# Mutating a minibinder against an Alteromonadaceae esterase

Target esterase: MSTDKVADTEQCKKTILYLHGFLSSNQSAKAVETINYVKEHHSDIDIIAPLLPSRPDEVVKLLNVLLKQYRTSLIGFIGSSLGGYFATWCAAQTSKPAVLINPAVKPYALLDDYMGWHQNPYTKDEFEVTADFKQKIKSLEVESVAELKILALLQTKDETLDYKEAEAKFAANELEVIEGGNHAFEHYSDYLPQIIKFLNSSTC

Starting binder: NPEDNRILDAEQIRELIQEIFKELELDSPEAIAKMEEVAKAVGLAGRTYRQTTRQILAYIAFVRDELGLNQ

Structure prediction before any mutation:
Amino acid sequence: MSTDKVADTEQCKKTILYLHGFLSSNQSAKAVETINYVKEHHSDIDIIAPLLPSRPDEVVKLLNVLLKQYRTSLIGFIGSSLGGYFATWCAAQTSKPAVLINPAVKPYALLDDYMGWHQNPYTKDEFEVTADFKQKIKSLEVESVAELKILALLQTKDETLDYKEAEAKFAANELEVIEGGNHAFEHYSDYLPQIIKFLNSSTC
Amino acid sequence: NPEDNRILDAEQIRELIQEIFKELELDSPEAIAKMEEVAKAVGLAGRTYRQTTRQILAYIAFVRDELGLNQ
Repeated sequence: MSTDKVADTEQCKKTILYLHGFLSSNQSAKAVETINYVKEHHSDIDIIAPLLPSRPDEVVKLLNVLLKQYRTSLIGFIGSSLGGYFATWCAAQTSKPAVLINPAVKPYALLDDYMGWHQNPYTKDEFEVTADFKQKIKSLEVESVAELKILALLQTKDETLDYKEAEAKFAANELEVIEGGNHAFEHYSDYLPQIIKFLNSSTC
Repeated sequence: NPEDNRILDAEQIRELIQEIFKELELDSPEAIAKMEEVAKAVGLAGRTYRQTTRQILAYIAFVRDELGLNQ
């Protein structure tokens, strides 16, 4: 396997980070659909969809590395569920826009129902949700989001998260509440043009 | 649910998975075949009805991906 150094293409290349949710991966349908859509319709944009580690301190380390690596090309974030919580944190760190898909608002409170061992069904990795895990998640909370450029897309029939929590949290942001749907975000690919347009508002 | 803190045994967990799959209209033969995989993933002893419900729902996204149901 050769390691090719590609000629410098960063001059006009834009980067969006896609952040997946709890017990998910960068191989989820939404992640794959996002990558494929952008590849086909926005050749000047790269989607970086990292596989997030299970442990929150490792997630933060990885996100900091990526924010530094892509500092000059980064134009925004897409985050689904728990990934929406991370995307909000990233937006606060960078002042770049984020689009949130059925985002978790206070995931540390919800994690009381997930205490103990889990296996990620995509990767088969095993990890334990503990009090320390919850505290590390809580440490990433962005209390005030009104000054951030955020578009929140919520489906009212989300069976996992109460959409009204995100509706309240992001009331001062751009907010689209869609009657129906589910946690996986039904018809996600139909929203990709809107998602990318929201993030791709600046010049290279 | 009035019994959120009730501890479930393995059979009750499987019954709950069946109920949730039915409620979410995951009732095709292919979806039903995934129930055992979910049961193995969430079937740890000592978990309450509330905890078990949340964990089943967290795995539902994976089930939908595997079955191509994320239209």

All structures and binding changes here are computed predictions, not laboratory measurements.

## F21K and E25G

Problem: Binder Phe21 (helix 1) and Glu25 (loop) make no steady target contact. Do F21K and E25G destabilise the association?

Solution: Yes, it is predicted to become less stable. Neither replacement engages the target, so contacts do not explain the loss.

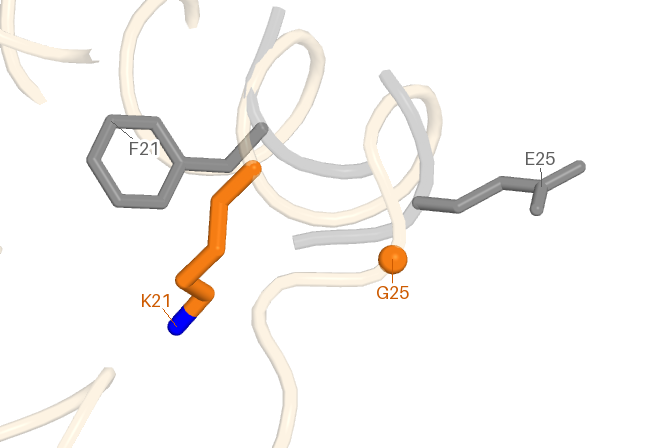
F21K and E25G, with old side chains gray and new ones orange; target residues, blue in other close-ups, are too distant to appear. In every panel, a dashed line is a polar contact in that particular model; the text counts only contacts that most of the models share.

## L44M and Q55I

Problem: Binder Leu44 (loop) grazes target Trp117, and binder Gln55 (helix 3) rests against target Tyr114 and His118. Are L44M and Q55I bad news for binding?

Solution: No, the prediction is good news, and both enter the baseline. Met44 has no steady contact, while Ile55 keeps glutamine's partners. A nonpolar side chain may suit those rings, though neither mutation is tested alone.

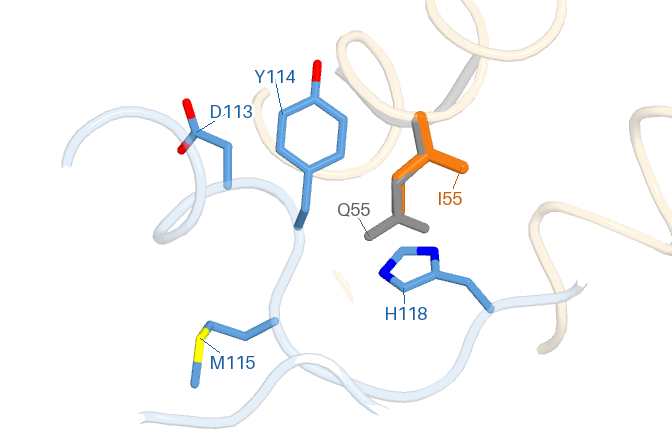
Q55I beside target Asp113, Tyr114, Met115 and His118.

## A61D

Problem: Binder Ala61 (helix 3) only brushes target Tyr122. A61D: good idea or bad?

Solution: Good idea; predicted affinity rises, and A61D joins the baseline. Asp61 meets target His183 and Ala184, hydrogen-bonding to the latter's backbone. These gains probably outweigh repulsion from nearby target Glu159.

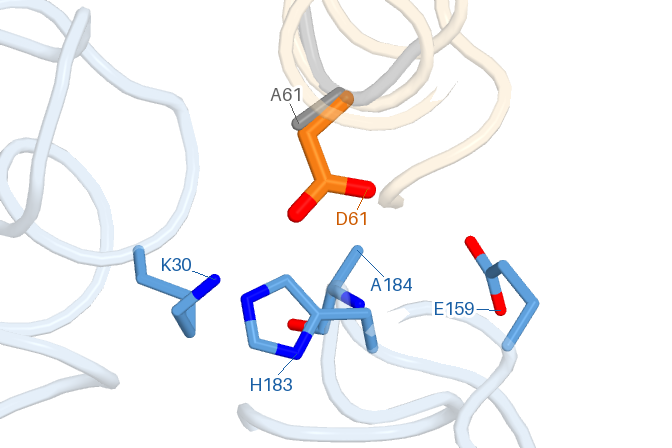
A61D near target Lys30, Glu159, His183 and Ala184.

## D65W

Problem: Binder Asp65 (helix 3) sits against target Ser28 and Ala29, hydrogen-bonding to the target's Ala29 backbone and Tyr122. How would you characterise D65W?

Solution: Very unfavourable: modelled binding suffers greatly. Trp65 touches target Ser28 and Tyr122 and bonds to the target's Gln27 backbone, but both original hydrogen bonds vanish. The site seems to prefer a compact acceptor.

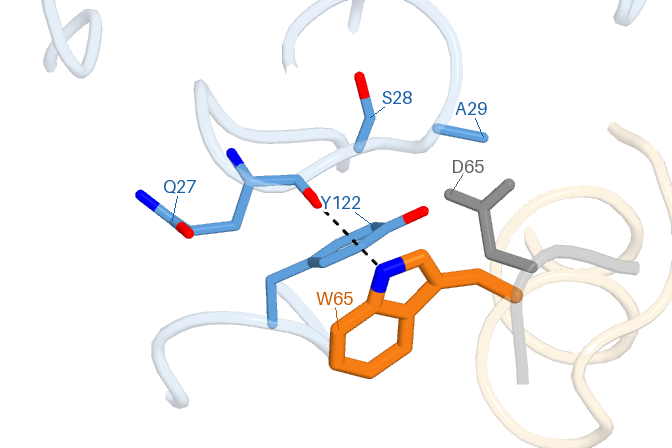
D65W among target Gln27, Ser28, Ala29 and Tyr122.

## R47Y and D61H

Problem: Binder Arg47 (loop) and Asp61 hydrogen-bond to the target backbone at Trp117 and Ala184, respectively. Do R47Y and D61H leave binding unchanged?

Solution: No, predicted binding goes down. Tyr47 merely skims the target's Trp117 region, while binder His61 turns to target Leu23, Ser24 and Tyr122. Its new backbone bond to Leu23 may not compensate for those lost.

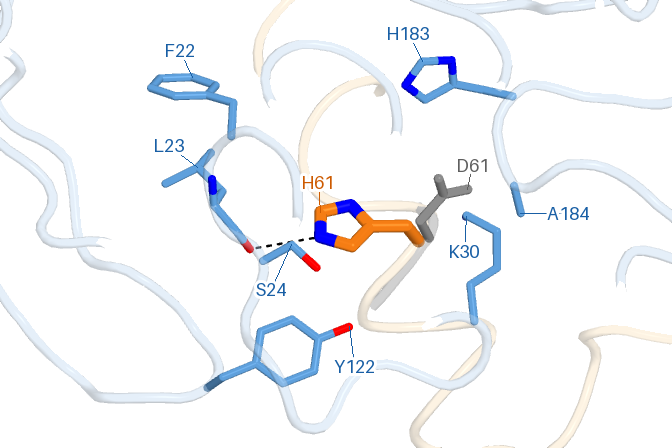
D61H near target Leu23, Ser24, Tyr122 and Ala184.

## R50V, D61T and F62Y

Problem: On binder helix 3, Arg50 forms a salt bridge with target Asp113, Asp61 bonds to target Ala184, and Phe62 lies against target Pro121 and Tyr122. Do R50V, D61T and F62Y make the complex less stable?

Solution: Yes, computed stability falls. Val50 loses the bridge, Thr61 touches Ala184 without the hydrogen bond, and Tyr62 keeps both partners. The missing polar contacts could be responsible, but the mutations' effects cannot be separated.

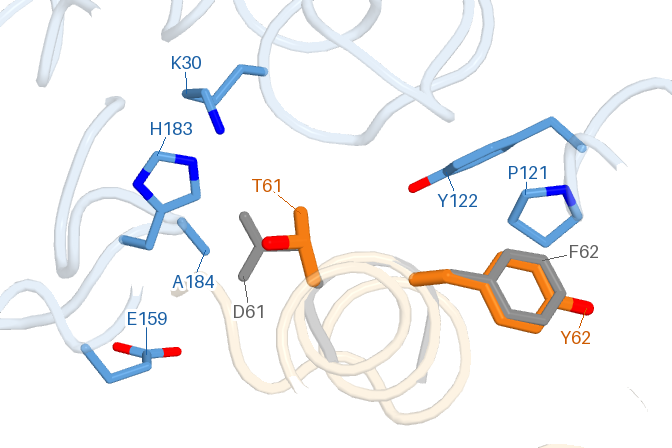
D61T and F62Y near target Pro121, Tyr122 and Ala184.

## R64V and N70I

Problem: Binder Arg64 (helix 3) forms a salt bridge with target Glu159 and touches target Asn182; binder Asn70 (loop) grazes target Ala29, Glu33 and Ala184. May I ask whether R64V and N70I are bad news?

Solution: Yes, very bad news for predicted binding. Ile70 settles against Ala29, but Val64 has no steady contact, and binder Leu24 and Arg54 also lose interactions. Valine may be too short, and it also favours helices less than arginine does.

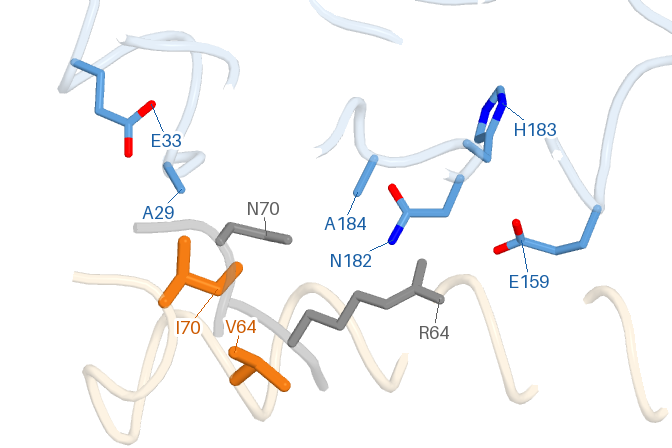
R64V and N70I near target Ala29, Glu159 and Asn182.

## R64M

Problem: Binder Arg64 reaches target Glu159 and Asn182. Is R64M alone a good idea or a bad one?

Solution: Bad idea; modelled binding drops. Met64 scarcely reaches Asn182, and binder Leu24, Arg54 and Asp61 lose contacts too. A long side chain apparently cannot replace arginine's charged, polar tip here.

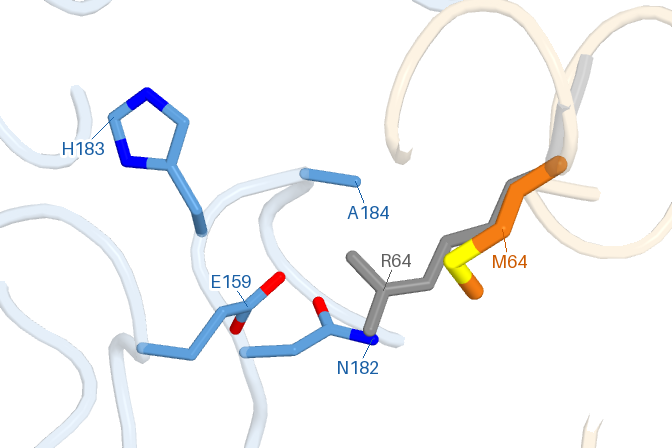
R64M beside target Glu159 and Asn182.

## R47L, Y59S and F62H

Problem: Binder Tyr59 (helix 3) touches target Leu23 and Pro121 and bonds to the target's Gln119 backbone. Binder Arg47 bonds to target Trp117, and binder Phe62 covers target Pro121 and Tyr122. What effect do R47L, Y59S and F62H have?

Solution: A strongly unfavourable one: predicted binding suffers badly. The variant cannot be placed reliably, so its contacts are unknown. Losing aromatic surface and backbone hydrogen bonds together is a plausible cause.

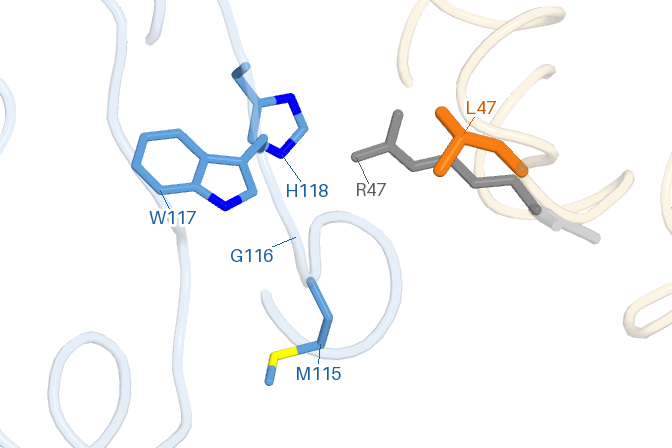
R47L, overlaid on the baseline pose, near target Met115, Gly116 and Trp117.

## R47K and I60V

Problem: Binder Arg47 bonds to the target's Trp117 backbone, and binder Ile60 (helix 3) brushes target Glu159. Do R47K and I60V leave binding unchanged?

Solution: Yes, predicted binding is about the same, and the baseline stays. Lys47 only grazes target Met115, and binder Val60 still brushes Glu159. The lost bond may be dispensable, or offset by a new backbone bond between binder Gln71 and target His187.

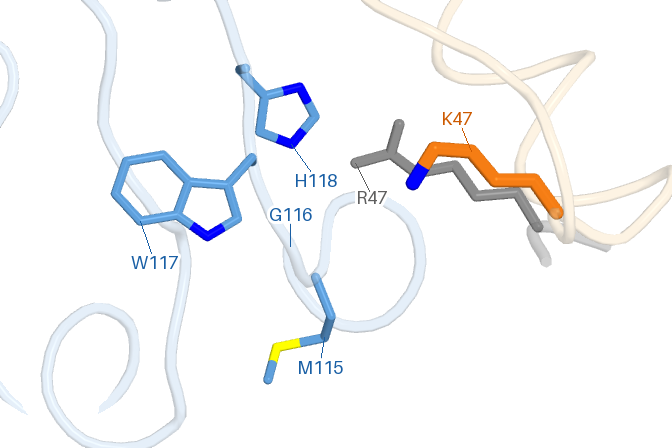
R47K near target Met115, Gly116 and Trp117.

## F62I

Problem: Binder Phe62 rests on target Pro121 and Tyr122. Does F62I weaken the association?

Solution: Yes, it is predicted to become far less stable. Ile62 keeps the same partners, although binder Leu24 leaves target Glu159. A flat aromatic ring probably fits proline and tyrosine better than a branched chain does.

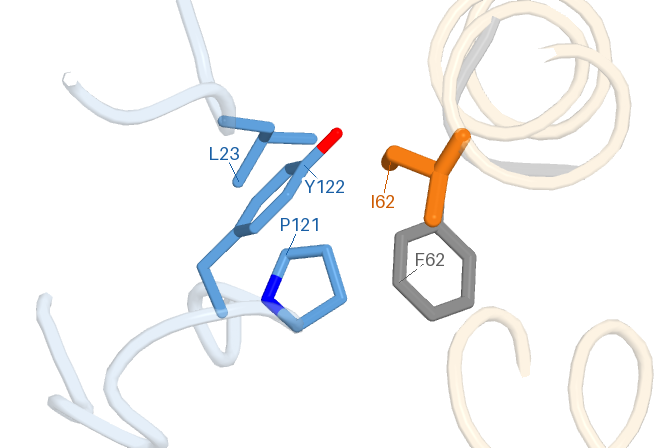
F62I beside target Leu23, Pro121 and Tyr122.

## Q18R, V42G and I60S

Problem: Binder Gln18 (helix 1) and Val42 (helix 2) lack steady target contacts, and Ile60 skims target Glu159. Might Q18R, V42G and I60S be bad news?

Solution: No, they are good news for computed binding, and all enter the baseline. Arg18 stays clear, Gly42 grazes target Gln119, and Ser60 still skims Glu159. Binder Arg54, Asp65 and Gln71 gain interactions with target Thr160, Tyr122 and His187, respectively, while others disappear, including binder Arg64's salt bridge. The binder may sit differently, but no single mutation can be credited.

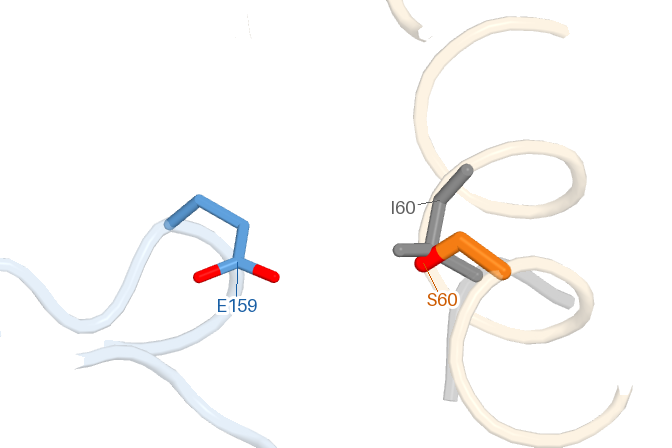
I60S beside target Glu159.

## R50H, R54F and D65F

Problem: Binder Arg50 and Arg54 (helix 3) form salt bridges with target Asp113, and Arg54 also contacts target Tyr114 and Thr160. Binder Asp65 bonds to target Ala29 and Tyr122. R50H, R54F and D65F: good idea or bad?

Solution: Bad idea; predicted binding drops steeply. His50 disengages, Phe54 touches Tyr114 and Thr160, and Phe65 shifts to target Gln27. Removing polar anchors from two separate patches likely explains the fall.

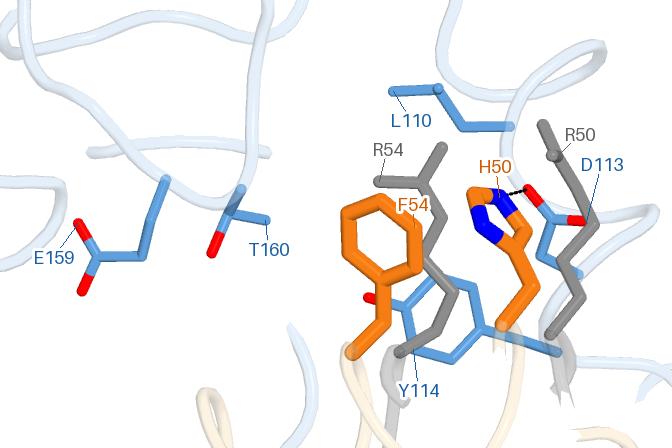
R54F and R50H near target Asp113, Tyr114 and Thr160.

## R50E

Problem: Binder Arg50 pairs with target Asp113. How does the charge reversal R50E affect binding?

Solution: The effect is neutral: modelled binding is essentially unaltered, and the baseline keeps arginine. Glu50 sits near the like-charged Asp113, suggesting that this salt bridge contributes little.

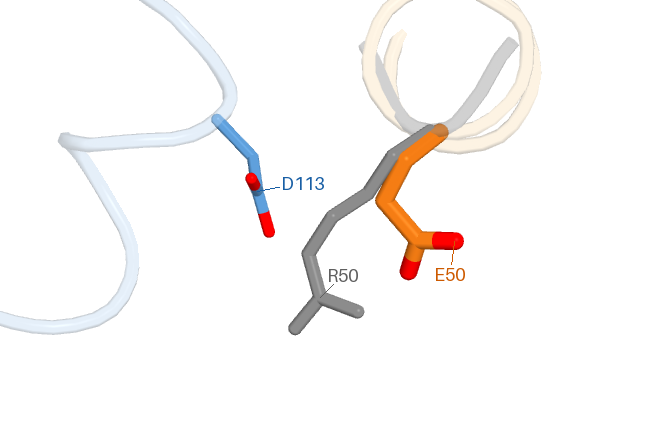
R50E beside target Asp113.

## L24T and R54H

Problem: Binder Leu24 (helix 1) leans on target Glu159, while binder Arg54 engages target Asp113, Tyr114 and Thr160. Do L24T and R54H leave binding as it is?

Solution: No, predicted binding goes down. Thr24 retains its partner, and His54 hydrogen-bonds to Asp113 and, through its backbone, Tyr114. Losing the salt bridge and the Thr160 backbone bond may matter, though L24T could contribute.

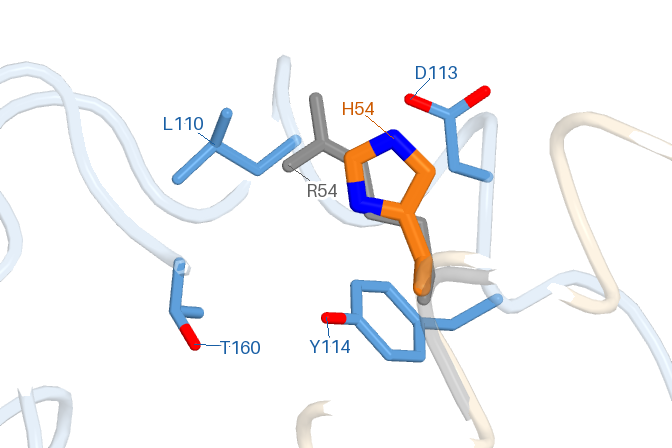
R54H near target Asp113, Tyr114 and Thr160.

## L24F

Problem: Binder Leu24 touches target Glu159. Does L24F make the association less stable?

Solution: Yes, computed stability declines. Phe24 still meets Glu159, so the contacts offer no explanation; the larger ring may simply fit less well.

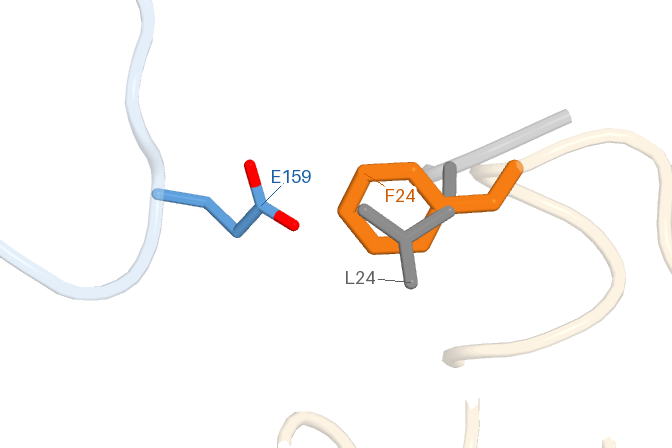
L24F beside target Glu159.

## What this target wants from a binder

The best variant carries Q18R, V42G, L44M, Q55I, I60S and A61D, and is predicted to bind far better than the start.

Final binder: NPEDNRILDAEQIRELIREIFKELELDSPEAIAKMEEVAKAGGMAGRTYRQTTRIILAYSDFVRDELGLNQ

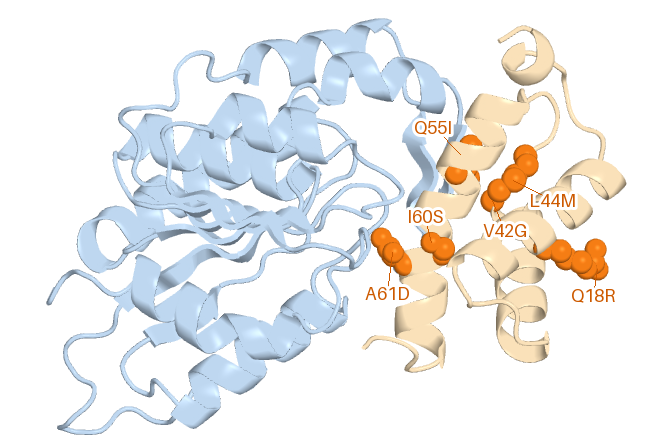
The final complex, with the target pale blue, the binder pale orange and side chains that differ from the start as orange spheres.

The predictions favour an interface carried by binder helix 3. They prefer compact aspartates at 61 and 65, facing target Ala184 and Ala29 respectively, and phenylalanine at 62 against target Pro121 and Tyr122. Arginine is preferred at binder position 64, although its salt bridge is absent from the final model, and leucine at 24 in helix 1. Combined mutations lend weaker support to binder Arg54 opposite target Asp113, nonpolar Ile55 against target His118, and aromatic Tyr59 bonding to the target's Gln119 backbone.

The predictions discourage bulky aromatics at binder position 65, isoleucine at 62, nonpolar residues at 64 and phenylalanine at 24. They tolerate charge reversal at 50 and the conservative pair R47K and I60V, so a visible salt bridge or hydrogen bond need not be essential.